# Side-chain replacements in a minibinder against a GIY-YIG nuclease family protein

The target was a GIY-YIG nuclease family protein from Verrucomicrobiota, possibly just one domain of it. The site covered its N-terminus and the adjoining strands, along with a helix and loop rich in arginine and lysine.

Target sequence: MRNVHVWKTVGEDGEKREARAERFGGRWRFQAKRRSEAAWTYYDAPSVEDLEALRDILWRKYQRKRLPWDDVADLDRMLEERRLQDQPPTAAPDAPDAP

Starting minibinder, 81 residues: GEITDSKIYRKGDRLYAYAKVDDRYFEGIFYAKTKSLTVREIAESKYPKKGYEYEDEDIAGYTEDELWDIVEEEIERIENA

Computed backbone of the complex, before any changes:
Amino acid sequence: MRNVHVWKTVGEDGEKREARAERFGGRWRFQAKRRSEAAWTYYDAPSVEDLEALRDILWRKYQRKRLPWDDVADLDRMLEERRLQDQPPTAAPDAPDAP
Amino acid sequence: GEITDSKIYRKGDRLYAYAKVDDRYFEGIFYAKTKSLTVREIAESKYPKKGYEYEDEDIAGYTEDELWDIVEEEIERIENA
């Protein structure tokens, strides 16, 4: 059985929204909706901020004995991967200019 | 005290949160229509043994995490009474 994890956030337009994540088949599926809306919308690319919020929720549930550590560890791997993707393009190592 | 087990589930307009803290058992009931929460100590025989899962993530504008924070505060008050 899966747990759904919900947190409150603010969209780019400044409107409050809810986000939720569900672990399904070894993957996380993410949805959001504005507070005034009736329906949840899936999205494919959670932000680093979303992953950090989810990680905090999972850690708290783990401390309450509601989640295995593996769920937290899996999210930590996702977060690390996303942070590497979000790094600015690495400048080439500075090669000294010829004198 | 230390939480050694917890369960949460929704039944209708109520959310039930159960926690085992050391050797004591607690029940929190959130009533969505009135946005009220009651927390009480219960006997072990009243603690759910299996199988309820919380599938709904939104109840009256509260997240599960927000509700757990309140429940845990009330458990601490009962423990220290």

All structures and binding outcomes here were computational predictions, and none was measured. Each step was made on the best design so far, called the current lead, and compared with it.

## The binder's N-terminus and first strand

Step 1 changed Glu2 to Asp and Ile3 to Arg in the binder's opening loop. Glu2 had no consistent contact with the target, while Ile3 grazed target Gln63, Arg64 and Lys65. Going by the prediction, the pair probably impaired binding. The variant could not be placed on the target with confidence, and the starting design remained the current lead. An arginine may have been repelled by this positive patch, but the effects of the two replacements could not be separated.

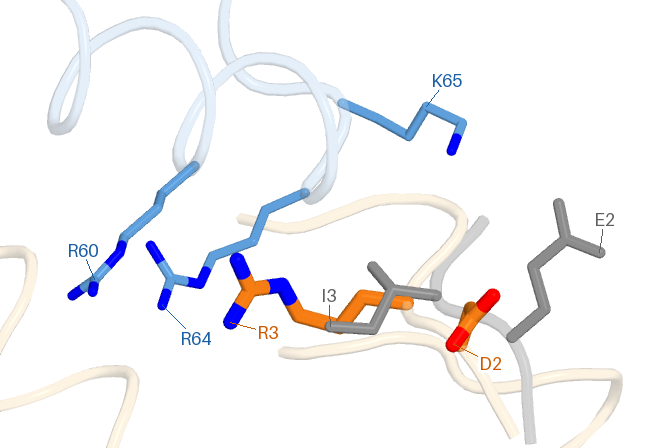
Ile3 to Arg and Glu2 to Asp, overlaid on the earlier design's pose, with old side chains in gray, new ones in orange and target Arg60, Arg64 and Lys65 in blue. Each close-up shows one of several predicted models, with close polar atoms joined by dashes; the text follows the consensus of the predictions, so the two can differ.

Step 2 changed Asp5 to Glu in the binder's first strand, where the aspartate lightly brushed target Arg64 and Lys65. Following this replacement, the modelled complex showed impaired binding and no reliable arrangement, so Asp5 stayed. The charge was the same, which suggested that length or local backbone preference mattered, though such faint contacts explained little.

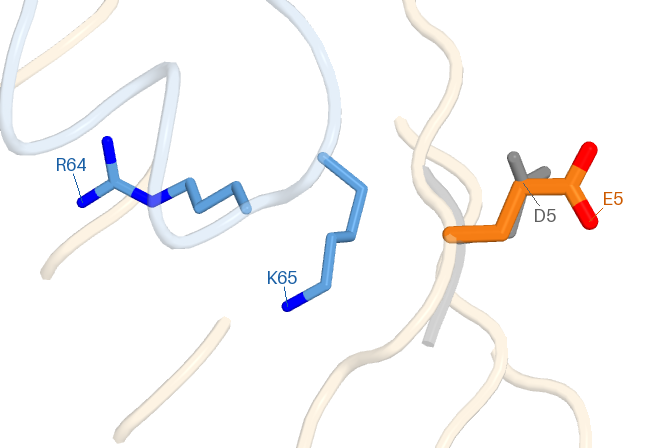
Asp5 to Glu, overlaid on the earlier pose, beside target Arg64 and Lys65.

Step 3 brought Ser6 to Gln, at a binder residue that hydrogen-bonded to the backbone of target Arg64. It hurt predicted binding and was dropped. The binder's placement became uncertain. Glutamine can also form hydrogen bonds, but it was plausibly too long for a spot where serine already reached the target's main chain.

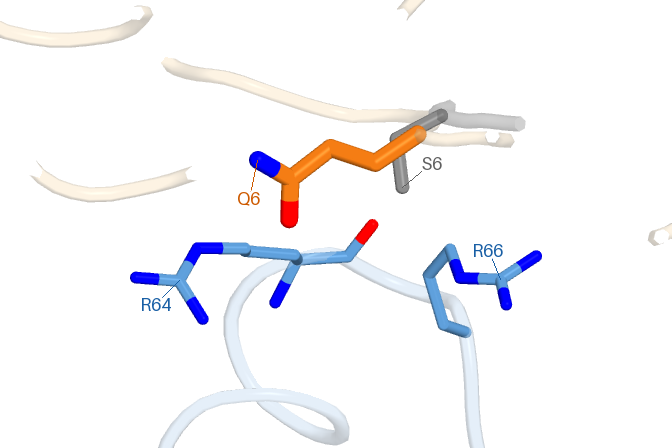
Ser6 to Gln, overlaid on the earlier pose, with target Arg64 and Arg66.

Step 4 combined Ser6 to Leu with Asp58 to Tyr. Binder Ser6 had its bond to the target Arg64 backbone, and Asp58, in a binder loop, lay against the similarly charged target Glu18. The combination seemed to diminish computed affinity and was not kept. No trustworthy complex emerged. Leucine could not have made the serine's hydrogen bond, although the bulky tyrosine may also have contributed.

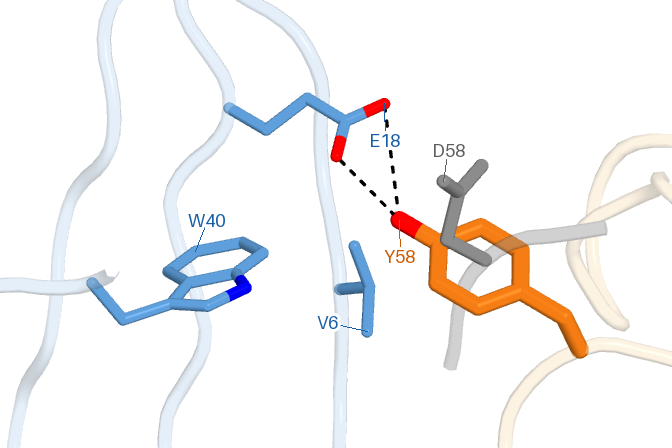
Asp58 to Tyr with target Val6, Glu18 and Trp40.

Step 5 paired Ser6 to Trp with Glu66 to Tyr. Besides the serine bonded to target Arg64, this involved a glutamate in the binder's helix that rested against target Lys8 and formed a salt bridge with it. In the model, these replacements probably impaired binding, and both were discarded. The docking was unresolved, and losing either polar interaction could have been responsible. All three larger residues at position 6 had fared poorly, though only glutamine was tested alone.

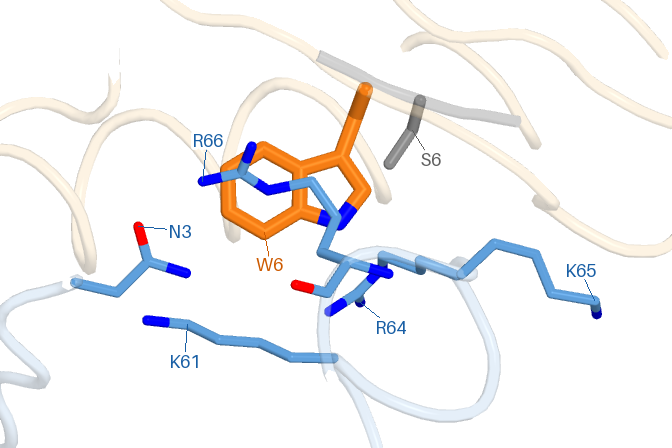
Ser6 to Trp, overlaid on the earlier pose, among target Asn3, Lys61, Arg64, Lys65 and Arg66.

## The long loop and the helix that follows it

Step 6 changed Tyr62 to Asp in the binder's long loop, where the tyrosine made only glancing contact with target Lys8. Following the replacement, the complex showed weaker predicted binding, and Tyr62 was retained. There was no dependable pose to inspect. An acid near a lysine might have looked attractive, but the aromatic ring may have been supporting the binder's own loop.

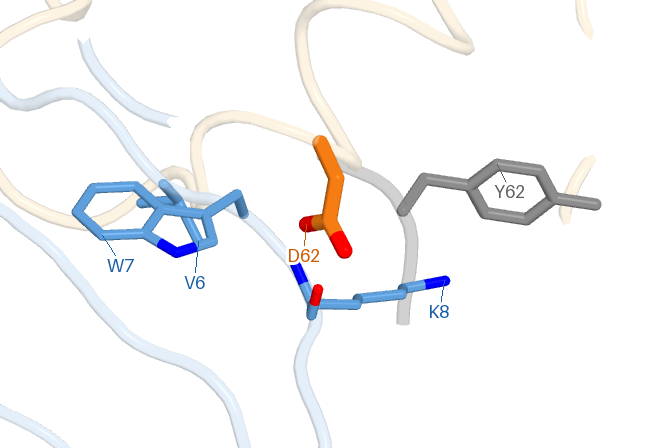
Tyr62 to Asp, overlaid on the earlier pose, near target Val6, Trp7 and Lys8.

For step 7, consider Glu72 to Trp, at a binder helix position that formed a salt bridge with target Arg64. It hurt modelled binding, so the current lead stood. The variant had no well-defined position on the target. Tryptophan can stack against arginine, but here that apparently could not substitute for the charge pairing.

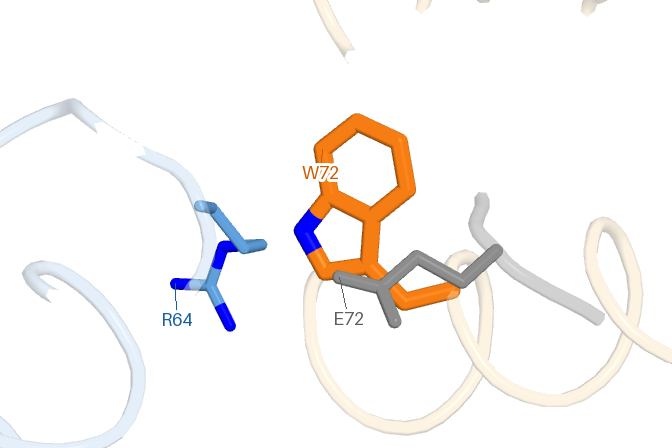
Glu72 to Trp with target Arg64.

Step 8 changed Glu53 to Asp and Leu67 to Ile. Binder Glu53 leaned on target Met1 from the loop, while Leu67, in the helix, had no lasting target contact. The pair seemed to enhance predicted affinity, and this variant became the current lead. Asp53 still lay against Met1, Ile67 still made no regular contact, and binder Thr63 lost its contact with target Trp7. These contacts did not explain the gain, and neither replacement could be credited alone.

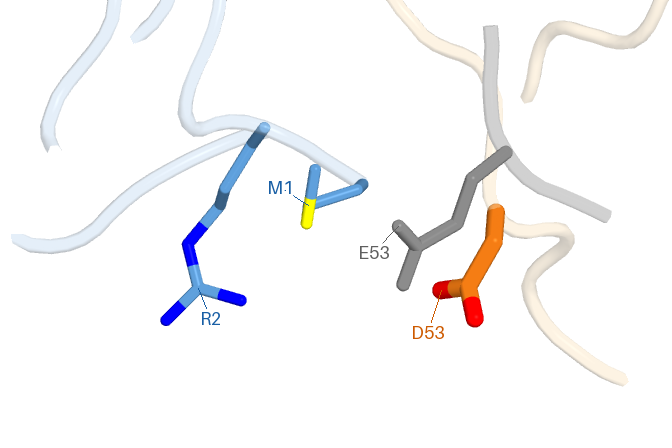
Glu53 to Asp with target Met1 and Arg2.

Step 9 changed Thr63 to Arg, just ahead of the binder's helix, where the threonine nestled against target Val6 and Lys8. By the computed estimate, this probably impaired binding severely, and it was rejected. No convincing bound arrangement was found. A long, positive side chain may have been both crowded against the target strand and repelled by Lys8.

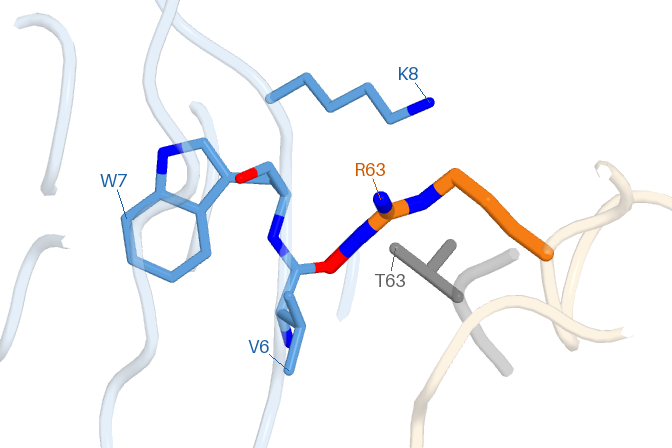
Thr63 to Arg with target Val6, Trp7 and Lys8.

Step 10 changed Asp58 to Ile, at the binder loop residue whose carboxylate sat close against target Glu18. Following this replacement, the modelled complex showed improved binding, and Ile58 joined the current lead. The isoleucine packed against target Val6 as well as Glu18. Binder Thr63 regained target Trp7, while binder Asp53 lost target Met1.

The likely benefit was that a repulsion between acids gave way to nonpolar packing. Tyrosine had also removed this charge in step 4, but it was larger and came with a replacement of Ser6, so that step was no clean test of the idea.

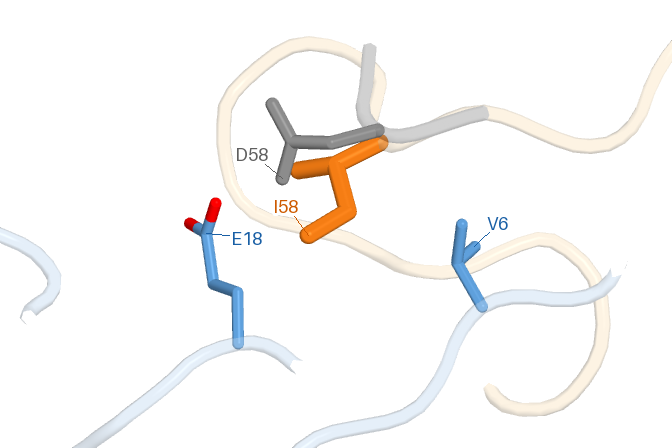
Asp58 to Ile with target Val6 and Glu18.

## Positions behind and beside the contact surface

Step 11 turned to Gly28 to Ala, in the binder's third strand, where the glycine had no sustained contact with the target. It helped predicted binding and was carried forward. Ala28 did not engage the target either, but the long loop gained contacts. The backbone of binder Tyr54 hydrogen-bonded to target Arg66, and binder Glu55 lay against target Met1 and bonded to its backbone. Alanine is less flexible than glycine, so it may have steadied the strand and indirectly positioned the loop.

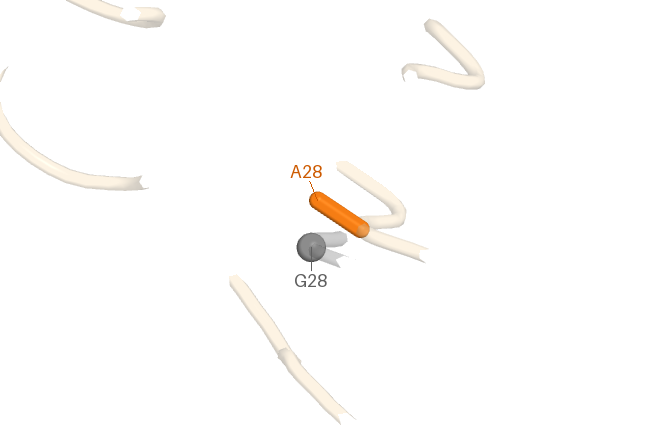
Gly28 to Ala, with no target residue close enough to draw.

Step 12 changed Ile59 to Phe, at a binder loop position without a regular partner on the target. This seemed to leave computed affinity about intact, and the current lead kept Ile59. The phenylalanine found no partner either. Elsewhere, binder Thr63 picked up target Trp7, a contact lost again in step 11, and binder Glu55 stopped packing against target Asn3. The position apparently had room for a ring but gained nothing from it.

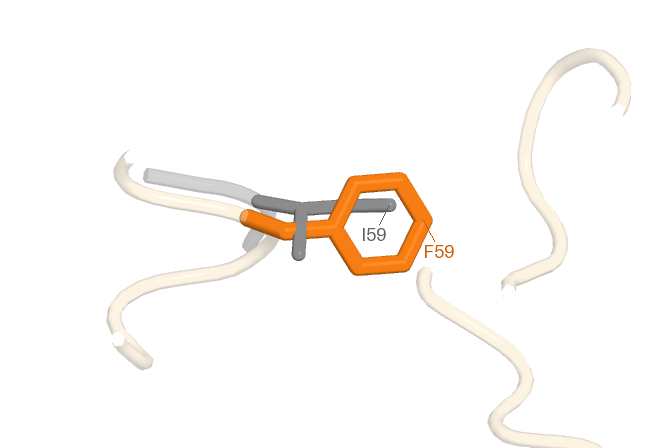
Ile59 to Phe, with no target residue within drawing range.

Step 13 changed Glu2 to Asn, revisiting a binder residue with no stable target contact. According to the prediction, this probably impaired binding, so Glu2 stayed. Asn2 likewise made no steady contact, but binder Glu55 lost its packing and hydrogen bond with target Met1. Removing a negative charge may have weakened long-range attraction to the basic site, though the link to the Glu55 contacts was unclear.

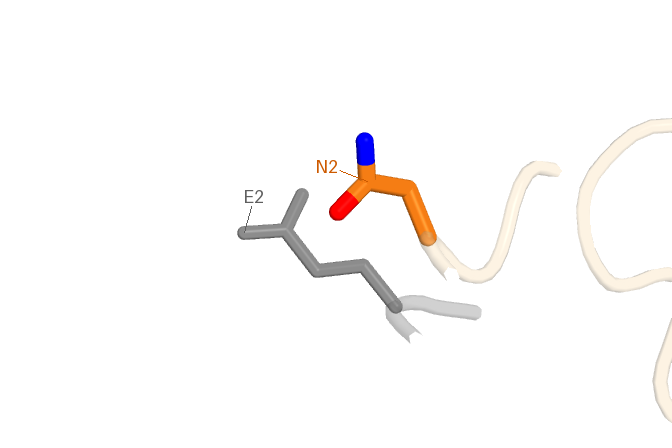
Glu2 to Asn, with no target residue near enough to show.

## Helix salt bridges and contacts along the target's N-terminal strand

Step 14 changed Glu64 to Leu at the start of the binder's helix, where the glutamate formed a salt bridge with target Arg66. Following the replacement, the complex showed greatly impaired predicted binding, and the variant was set aside. Leu64 only skimmed target Lys61. Hydrogen bonds from binder Tyr54 to target Met1 and Arg66 disappeared, as did that from binder Glu55 to Met1. Binder Thr63 touched target Trp7 again, evidently without compensating. The salt bridge may therefore have helped hold the neighboring loop in place too.

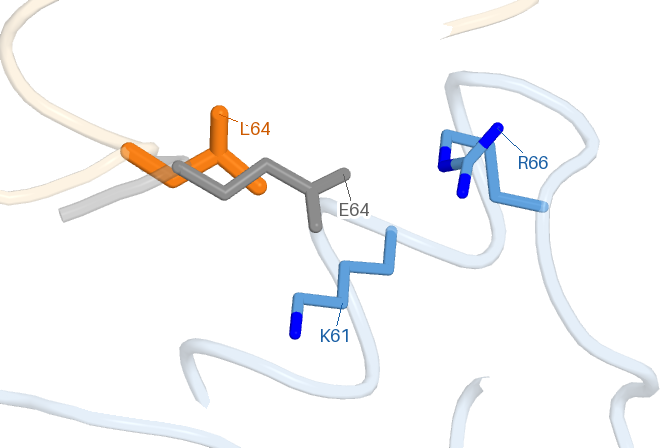
Glu64 to Leu with target Lys61 and Arg66.

For step 15, take Gly61 to Ser, at a binder loop residue whose backbone hydrogen-bonded to target Lys8. It hurt computed binding and was not adopted. Ser61 kept that bond, but binder Tyr54 lost its hydrogen bonds to target Met1 and Arg66, and binder Glu55 lost its bond to Met1. Glycine allows backbone angles that other residues disfavor, so serine may have shifted the rest of the loop.

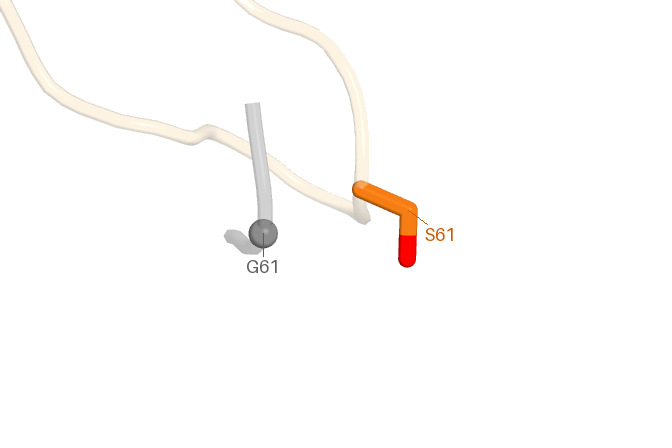
Gly61 to Ser, with no target residue close enough to appear.

Step 16 combined Ile3 to Val with Asp65 to Ala. In the current lead, binder Ile3 rested on target Arg64 and bonded through its backbone to target Lys65. Binder Asp65 packed against target Ile57 and Arg60 and formed salt bridges with Arg60 and Arg64. The pair seemed to diminish predicted affinity sharply and was dropped.

Val3 preserved the isoleucine's contacts, whereas Ala65 hardly reached Arg60. Binder Tyr54 also lost its hydrogen bond to target Arg66, and binder Glu55 those to target Met1 and Asn3. The missing carboxylate was the likelier cause, although no variant isolated it.

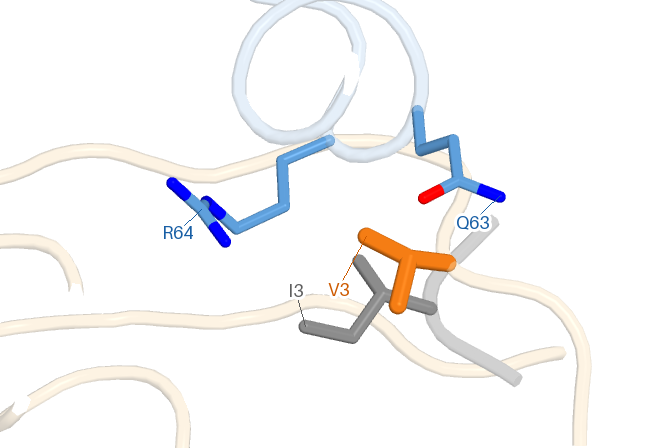
Ile3 to Val with target Gln63 and Arg64.

Step 17 changed Glu55 to Gly. This binder glutamate lay along target Met1, Asn3 and Val4 and hydrogen-bonded to their backbone. In the model, the replacement probably impaired binding, and Glu55 was retained. Gly55 kept only a faint contact with Val4. Binder Tyr54 lost its bond to target Arg66, and binder Thr63 traded target Val6 for Trp7. Removing the side chain likely released the target's N-terminus and made the loop floppier.

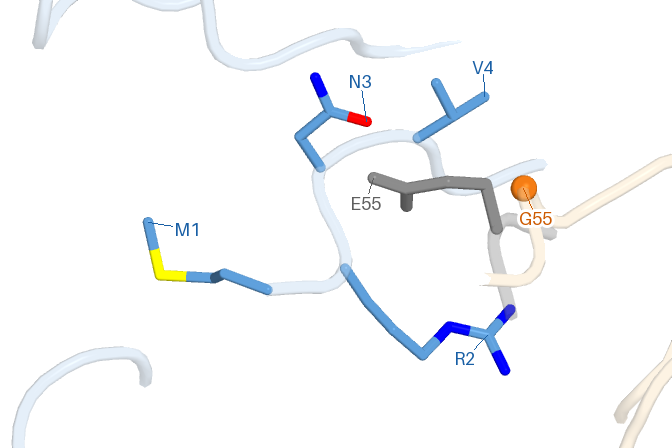
Glu55 to Gly with target Met1, Arg2, Asn3 and Val4.

Step 18 changed Thr63 to Ile, at the binder residue seated against target Val6 and Lys8. Following this replacement, the modelled complex showed far weaker binding, so Thr63 stayed. The bound geometry could not be established. Since neutral isoleucine fared badly just as arginine had, charge repulsion could not explain both. Threonine's small size or its hydroxyl, which can cap the start of a helix, offered a more consistent explanation.

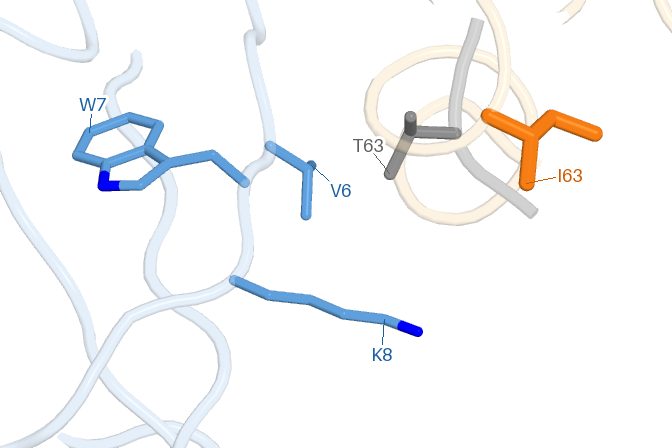
Thr63 to Ile with target Val6, Trp7 and Lys8.

## The interface as a whole

The best design was the one from step 11, carrying Gly28 to Ala, Glu53 to Asp, Asp58 to Ile and Leu67 to Ile. It was predicted to bind far better than the starting design, and its interface was modelled with confidence.

Final sequence: GEITDSKIYRKGDRLYAYAKVDDRYFEAIFYAKTKSLTVREIAESKYPKKGYDYEDEIIAGYTEDEIWDIVEEEIERIENA

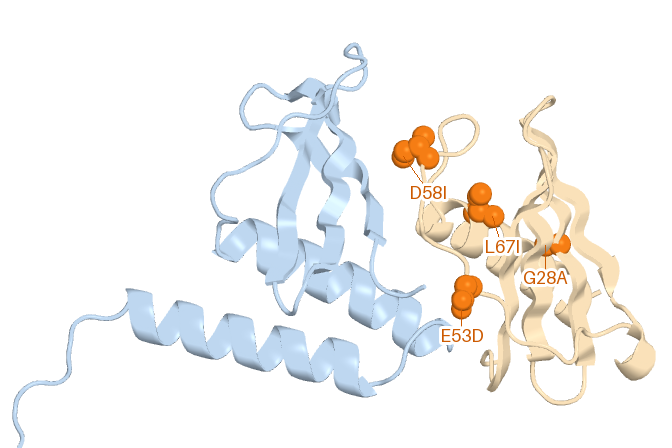
The whole final complex, with the target in pale blue, the binder in pale orange and side chains that differ from the start as orange spheres.

Against the target's basic patch, the predictions favored an acidic binder helix. Binder Glu64 paired with target Arg66, Asp65 and Asp69 with target Arg60 and Arg64, and Glu72 with target Arg64, while binder Glu66 reached target Lys8. Binder Ile3, Ile8 and Trp68 supplied nonpolar packing against the arginines, and the small, polar Ser6 bonded to the target backbone. Ile8, Trp68 and Asp69 were never varied, so their roles rested on contacts alone.

Along the target's N-terminus and strands, the predictions favored a binder loop that hydrogen-bonded to the target's main chain through Tyr54, Glu55 and Asp56, with Asp56 also pairing with target Lys61. That loop did best with nonpolar isoleucine at 58 facing target Val6 and Glu18, glycine at 61 and threonine at 63. Away from the interface, alanine was preferred over glycine at 28, and glutamate over asparagine at 2.

The choices to avoid, by these predictions, were trading the binder's contacting acids for neutral residues, leaving an acid beside target Glu18, enlarging binder Asp5, Ser6, Gly61 or Thr63, and swapping the ring of binder Tyr62 for aspartate.